# Mutating a nanobody against an Actinomycetes YCII-related protein

The target is a YCII-related domain-containing protein from Actinomycetes.

Target sequence: MQYLVSVIDELTGSATPAEMAAINAFNDRIRAEGHWVFAGGLAAPSTATVVDGRDGEPILTDGPFLESKEFLAGFWIIEAPDLDVAIRLAAEGSKHCNRRVEVRPFLVG

Starting nanobody, numbered sequentially along the chain: QVQLVETGGGLVQPGGSLRLSCTASGFTLLYNIITWYRQAPGKQRELVAVIDVLTGDTNYTDSVRGRFTISRDNTKNMVYLQMNSLKPEDTAVYYCNVFFQGSWGQGTQVTVSS

Modelled complex:
Amino acid sequence: MQYLVSVIDELTGSATPAEMAAINAFNDRIRAEGHWVFAGGLAAPSTATVVDGRDGEPILTDGPFLESKEFLAGFWIIEAPDLDVAIRLAAEGSKHCNRRVEVRPFLVG
Amino acid sequence: QVQLVETGGGLVQPGGSLRLSCTASGFTLLYNIITWYRQAPGKQRELVAVIDVLTGDTNYTDSVRGRFTISRDNTKNMVYLQMNSLKPEDTAVYYCNVFFQGSWGQGTQVTVSS
């Protein structure tokens, strides 16, 4: 079963070099263990564009869709047998990136 | 998996310089954080330098600060590591990687010896 593990950040800067090294080592391990599906860091919310194509020509608005102190900084998509394993992996990811994370199961297809 | 290609390694005397290049095929480095790592024989891979390609912000491990410079050329989709005042302790295989999602390539060997 796949889970989205979202990294929650605030108005602070990028990860420190020590945090980056710890995240890299964690990623290497979960790849070797077969839990890694995909992961990505996201650019700052200021680079976002909201696109609304529901009615006629698309409407484009600069910035993130929600004005908030907290934002999505990056994510993992992980493979785990159940939520208990997914939460254990997410707790390690949270520790290594020194940020809170959110675990959300994918819809089963 | 995302992988970068490293070039520019070689043999150099202490005090010498080399410039390493990091390139991507099929994707842009622009919204990415690019990292340089090195691995000496018998040691673990260690982070050396970081660049946020969008902002140009950089950081370095203490052992290379002031001697190494990471930089970008967005028009060529490349990142560089300029290595000056090289020491025997800098001898390693050097790797560049996309932070968070990249996998390891073959790297490029840097050898500093008299």

All structures here, and every verdict on whether a mutation strengthens, weakens or preserves binding, are computed rather than measured.

## Q101T

For the Q101T variant, predicted affinity declines from that of the starting design, which remains the baseline. In the nanobody's CDR3, Q101 lies against G40 on a target strand, whereas the threonine variant has no reliable pose. A shorter side chain that branches close to the backbone may be unable to lie along the strand in the same way.

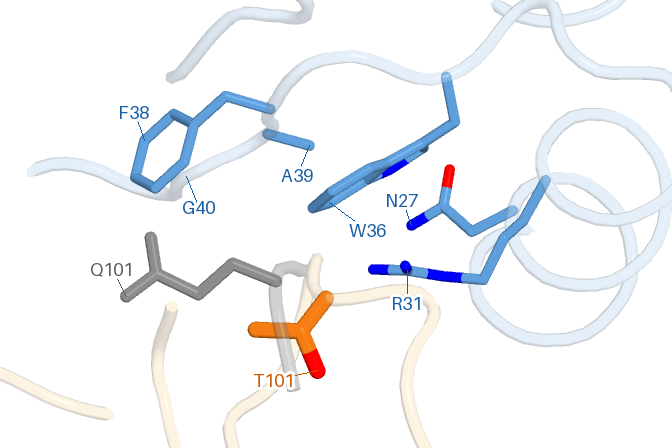
Q101T near target A39 and G40, with the old side chain in gray, the new one in orange and target residues in blue. Each close-up shows one of several predicted models, with close polar atoms joined by dashes; the discussion ignores those that don't recur across predictions.

## N97Q + F100W

The N97Q + F100W variant is predicted to bind more strongly and becomes the baseline. CDR3 residue N97 only grazes the target's helical N24, but the longer glutamine packs against it and forms a hydrogen bond. F100 already sits against the target's strands at A39, G40, G41, G74, F75 and W76, with its backbone bonded to N27. Tryptophan keeps all this, reaches target V7 and I23, and adds a backbone bond to N24.

Nearby, nanobody Q101 trades its packing on G40 for a hydrogen bond to the A39 backbone, while Y31 and Y37 lose their hold on target T47 and N24, respectively. The larger ring plausibly fills the space between helix and strands better, though either mutation could be responsible.

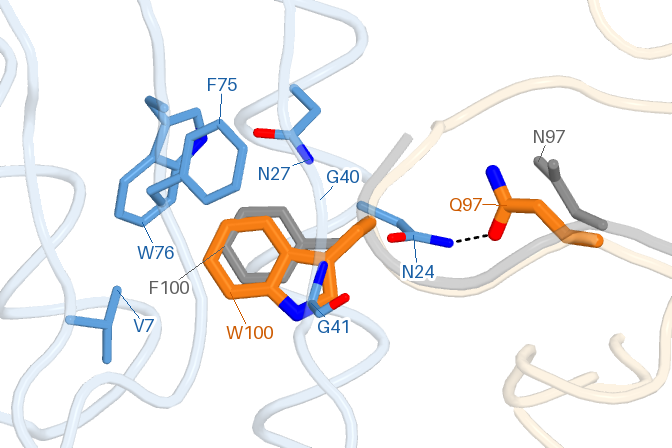
N97Q + F100W with target V7, N24, N27, G40, G41, F75 and W76.

## G102V

Checked in silico, G102V looks like a wash, so the baseline keeps its glycine. This CDR3 residue only brushes target N24, D28 and R31, while valine packs against N27, R31 and W36. There is evidently room for a side chain, and the contacts do not explain why filling it brings no gain here.

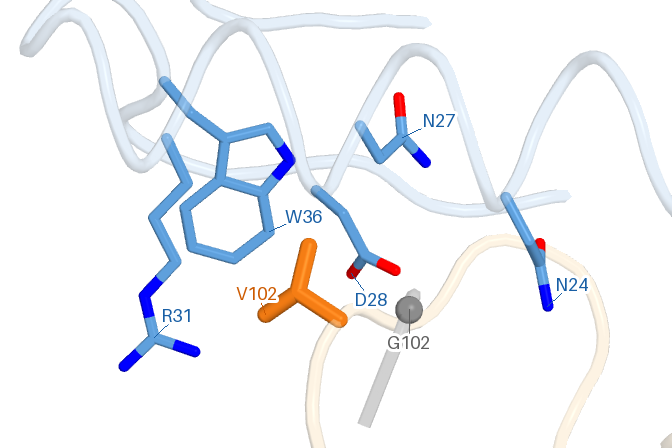
G102V with target N24, N27, D28, R31 and W36.

## I33L + F99M

With I33L + F99M, predicted binding deteriorates sharply, and no dependable pose emerges. In the baseline, CDR1 residue I33 and CDR3 residue F99 both press on the target's M20, and F99 also touches A15 and I23. Both replacements are hydrophobic, so the trouble may be shape: leucine branches differently, and methionine exchanges a rigid ring for a flexible chain.

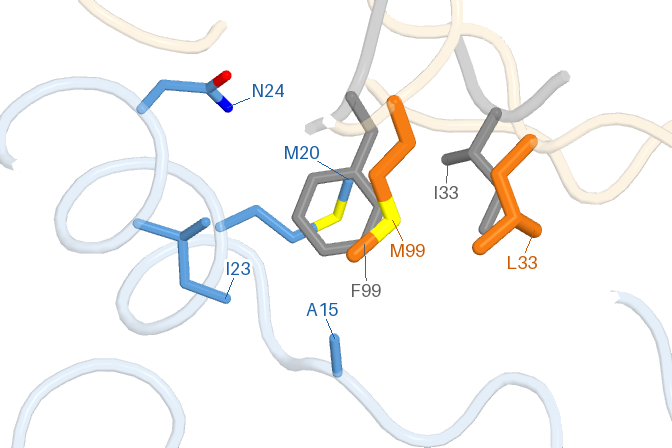
I33L + F99M with target A15, M20, I23 and N24.

## V50A + V98A

Introduced into the baseline, V50A + V98A produces a large predicted loss of binding and leaves the pose uncertain. V50 in CDR2 normally packs on target M20, while V98 in CDR3 has only slight contact with N24. Trimming them could open a gap beside the methionine, loosen support for CDR3, or both.

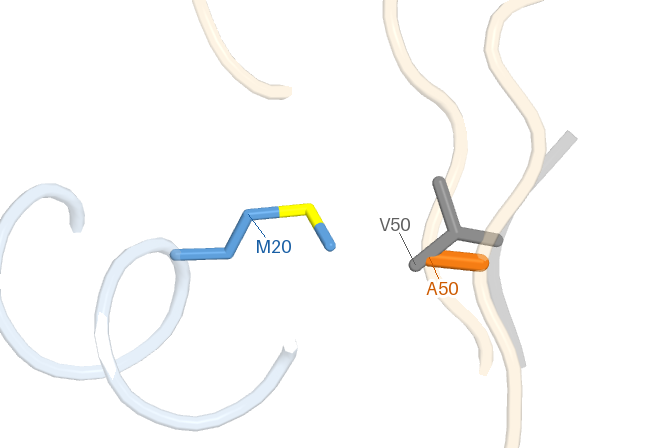
V50A beside target M20.

## L54E

The expected effect of L54E on affinity is detrimental. This CDR2 position is peripheral: leucine skims target T47, and glutamate skims A43 and T47. Such faint contacts hardly explain the loss, although neither target residue offers a countercharge for the new carboxylate.

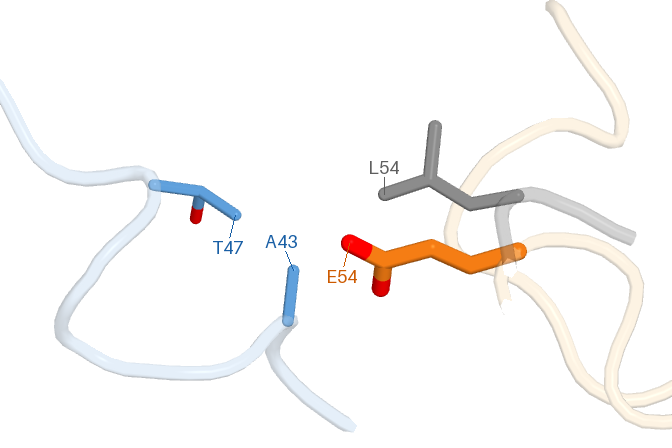
L54E with target A43 and T47.

## L54G + W100F + G102S

For the L54G + W100F + G102S variant, computed affinity falls steeply, with no trustworthy pose. The nanobody gives up the tryptophan that reaches target V7 and I23, along with the leucine near T47, and gains a small polar side chain near R31. The smaller ring is a reasonable suspect, but phenylalanine did dock in the starting design, so the other mutations may matter too.

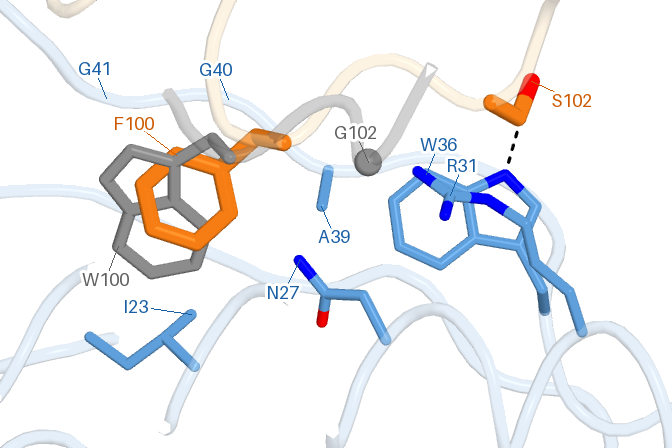
W100F and G102S with target I23, N27, R31, W36, A39, G40 and G41.

## I33V + W100N

The I33V + W100N variant is expected to bind far more weakly than the baseline, and it cannot be placed on the target with confidence. Valine shortens a side chain that rests on target M20. Asparagine puts a small polar amide where a broad ring covered the largely nonpolar strand surface. The latter seems the harsher change, but the two are not tested separately.

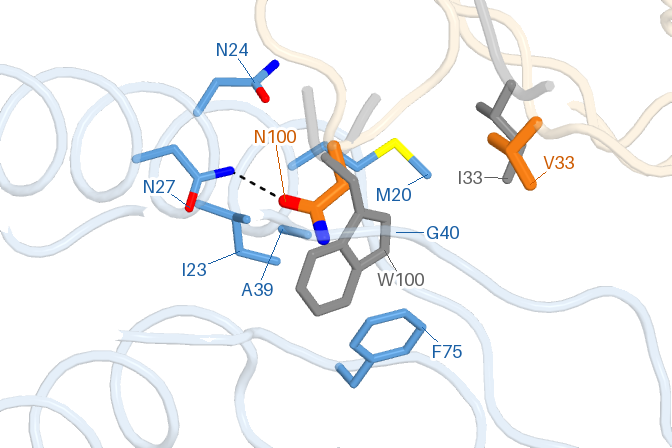
I33V + W100N with target M20, I23, N24, N27, A39, G40 and F75.

## T28P + T35I + F99W

In silico, T28P + T35I + F99W looks like an upgrade, and all three mutations enter the baseline. Tryptophan at nanobody position 99 retains the packing on target A15, M20 and I23 and adds a hydrogen bond to the M20 backbone. Its ring NH is a donor that phenylalanine lacks.

In CDR1, T35 lightly touches target M20, and isoleucine lightly touches M20 and N24. Position 28 makes no lasting contact as either residue. Elsewhere, nanobody Q1 and Q101 settle against target R31 and F38, respectively. The new hydrogen bond is an attractive explanation, but the CDR1 mutations may contribute.

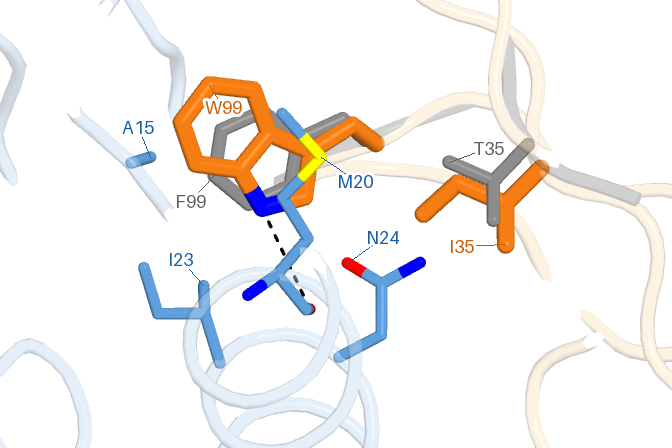
T35I and F99W with target A15, M20, I23 and N24.

## G102N

Relative to the baseline, G102N is predicted to weaken binding. Where glycine hardly meets target D28 and R31, asparagine packs on N27 and R31 and hydrogen-bonds to D28. Nanobody Y37 also gains a bond to target N24. However, V98 loses its backbone bond to N24, and Q1 and Q101 come away from R31 and F38. The new polar contacts apparently do not repay that rearrangement.

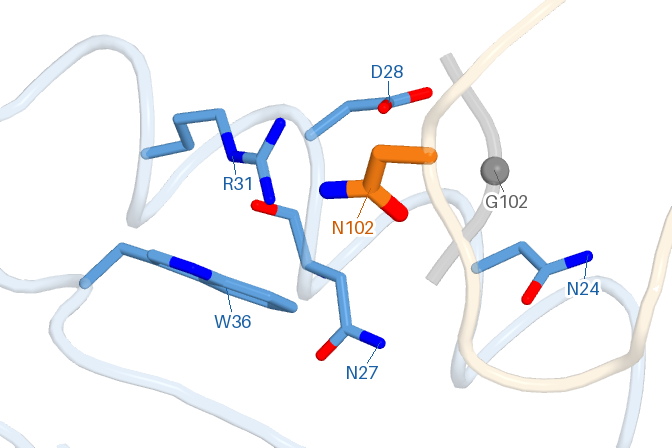
G102N with target N24, N27, D28, R31 and W36.

## W100I

On its own, W100I produces a large loss in predicted binding. Isoleucine still touches target A39 and G40, but no longer reaches V7, I23, G41, G74, F75 or W76. Its backbone bonds to N24 and R31 instead of N24 and N27, and nanobody Y37 gains a bond to N24 as V98 loses one. Hydrophobicity alone seems insufficient here. Glycines leave the target's strands flat and exposed, which probably suits a broad aromatic ring.

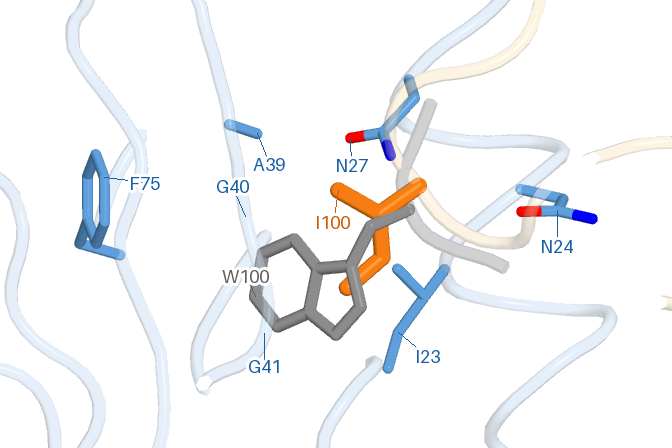
W100I with target I23, N24, N27, A39, G40, G41 and F75.

## I35T + N59T + V98S

The computed effect of I35T + N59T + V98S is strongly detrimental, and the pose becomes unreliable. All three positions face the target's helix: I35 is near M20 and N24, N59 in CDR2 packs on P17, and the V98 backbone bonds to N24. Serine could in principle keep a backbone bond, so any harm from V98S may come through the loop's shape. The individual contributions are unresolved.

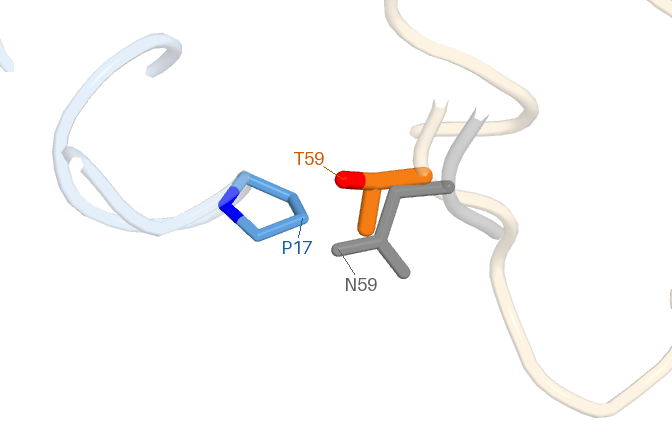
N59T beside target P17.

## G102V, with P28, I35 and W99 present

For G102V in this background, predicted affinity improves greatly, and the variant becomes the baseline. Valine again replaces marginal contacts with packing on target N27, R31 and W36, a sensible place for a compact nonpolar group. Nanobody Q1 now hydrogen-bonds to R31 instead of packing on it, and Y37 packs on and bonds to N24, while Q97 and the W100 backbone release their bonds to N24.

The same mutation was neutral before T28P + T35I + F99W, so its value appears to depend on the background. Valine's own contacts are the same both times and do not explain the difference.

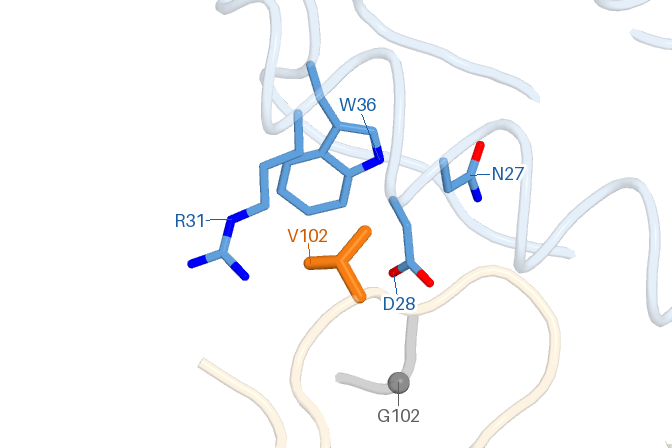
G102V with target N27, D28, R31 and W36.

## I35V

The I35V variant is predicted to bind more weakly than the baseline. By now, nanobody I35 packs properly on target M20. Valine, one carbon shorter, keeps no stable contact, and the neighboring I33 loses M20 as well. This suggests that the two isoleucines hold the methionine together and that the extra reach matters.

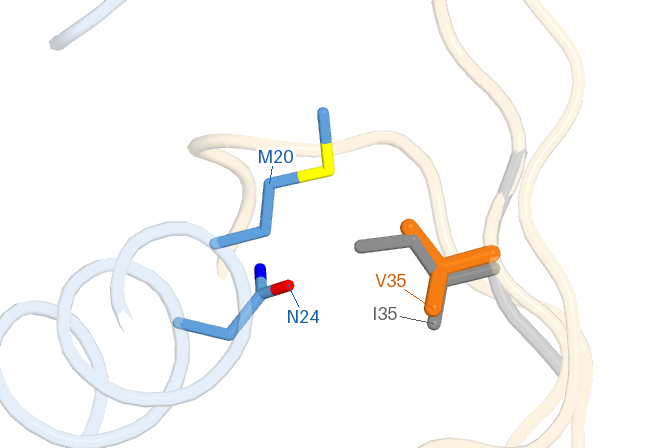
I35V with target M20 and N24.

## V98I

Computationally, V98I looks neutral, and the baseline keeps valine. Both residues hydrogen-bond to target N24 through the backbone. The added carbon finds no target contact, which fits a position that needs to support the CDR3 main chain more than to supply packing.

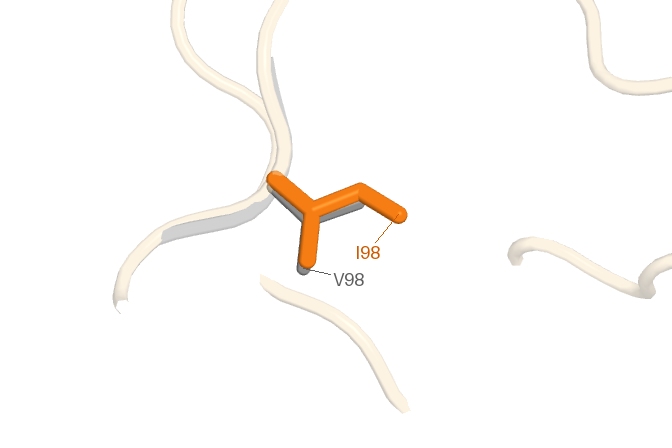
V98I, with no target residue close enough to be drawn.

## I35L + W99V

With I35L + W99V, predicted binding deteriorates severely, and no convincing pose remains. Both baseline residues pack on target M20. Valine cannot donate the side-chain hydrogen bond that W99 makes to the M20 backbone, and it is probably too small to span A15 to I23. Leucine may further disturb the fit.

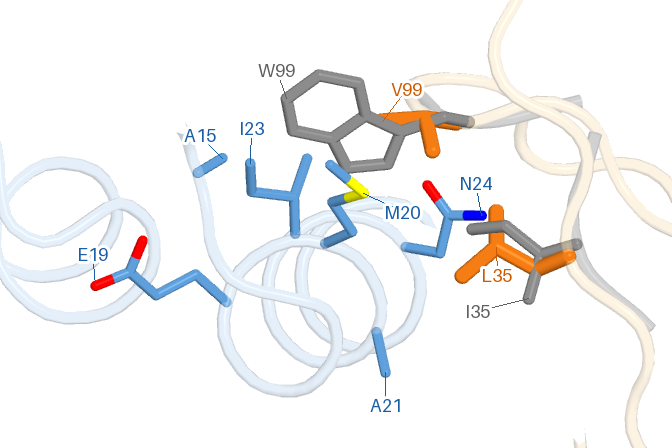
I35L + W99V with target A15, E19, M20, A21, I23 and N24.

## I33L + V102L

Introduced into the baseline, I33L + V102L produces a large predicted loss, without a well-defined pose. One mutation alters the contact with target M20, and the other enlarges the side chain against N27, R31 and W36. Both remove branching next to the backbone, which may matter for fit. I33L has now appeared in two poor variants, but never alone.

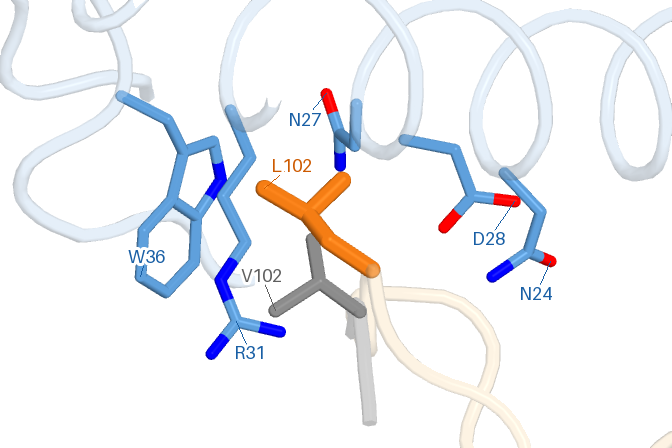
V102L with target N24, N27, D28, R31 and W36, the variant laid onto the earlier design's pose.

## W100F + Q101G + V102S

The expected effect of W100F + Q101G + V102S is highly detrimental. Phenylalanine keeps target I23, G40, G41 and W76 and the backbone bond to N27, but loses V7, A39, G74 and F75. Glycine preserves its backbone bond to N24 and forfeits the side-chain bond to the A39 backbone. Serine hydrogen-bonds to R31 and still touches W36, but no longer packs on N27 or R31. Nanobody W99 also loses its bond to the M20 backbone. The polar gains at R31 seem a poor exchange for so much CDR3 packing.

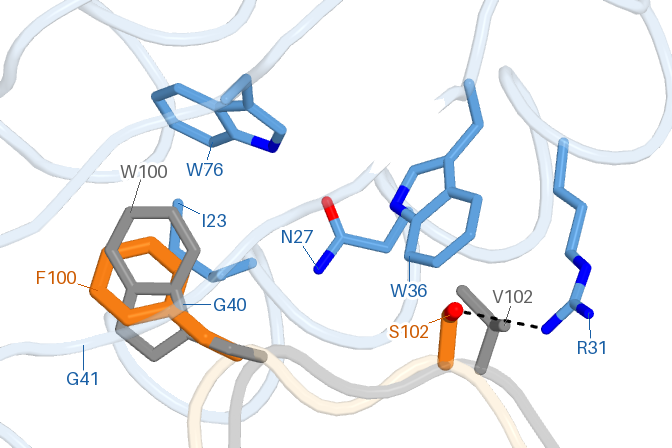
W100F and V102S with target I23, N27, R31, W36, G40, G41 and W76.

## The best design and what this target wants

The best design carries T28P + T35I + N97Q + F99W + F100W + G102V. It has a confidently modelled interface and is predicted to bind far better than the start.

Final sequence: QVQLVETGGGLVQPGGSLRLSCTASGFPLLYNIIIWYRQAPGKQRELVAVIDVLTGDTNYTDSVRGRFTISRDNTKNMVYLQMNSLKPEDTAVYYCQVWWQVSWGQGTQVTVSS

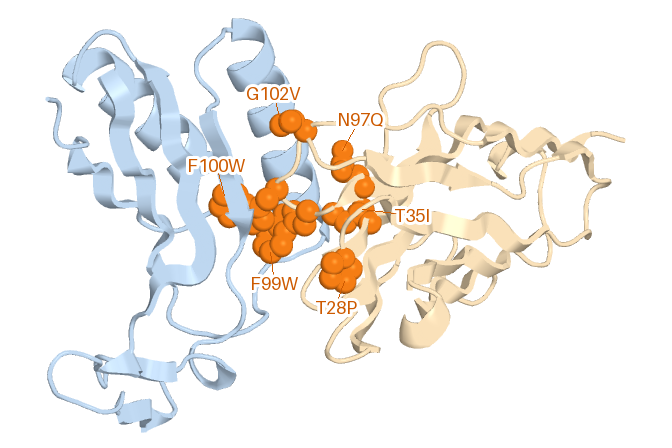
The final complex, with the target in pale blue, the nanobody in pale orange and side chains that differ from the start as orange spheres.

The predictions favor a CDR3 that contacts both the target's helix and its strands. Nanobody position 100 wants a broad aromatic, preferably tryptophan, against target V7, I23, A39 to G41 and G74 to W76. Tryptophan also suits position 99, where it covers A15, M20 and I23 and bonds to the M20 backbone. Glutamine at 101 can reach the A39 backbone. Compact, nonpolar valine at 102 fits against N27, R31 and W36, though its benefit depends on the rest of the design.

Along the helix, the models favor surrounding target M20 with nanobody I33, I35 and V50, while L47 and N59 rest on P17. The polar target residues take hydrogen bonds: N24 from Y37 and the CDR3 backbone, D28 from W104, and R31 from Q1. Position 98 accepts valine or isoleucine.

The predictions argue against shrinking W100 or I35, placing threonine at 101 or asparagine at 102, and introducing glutamate at 54. Combinations that shrink or reshape the side chains around target M20 also fare badly, and an added hydrogen bond is no guarantee of a gain when existing contacts are lost.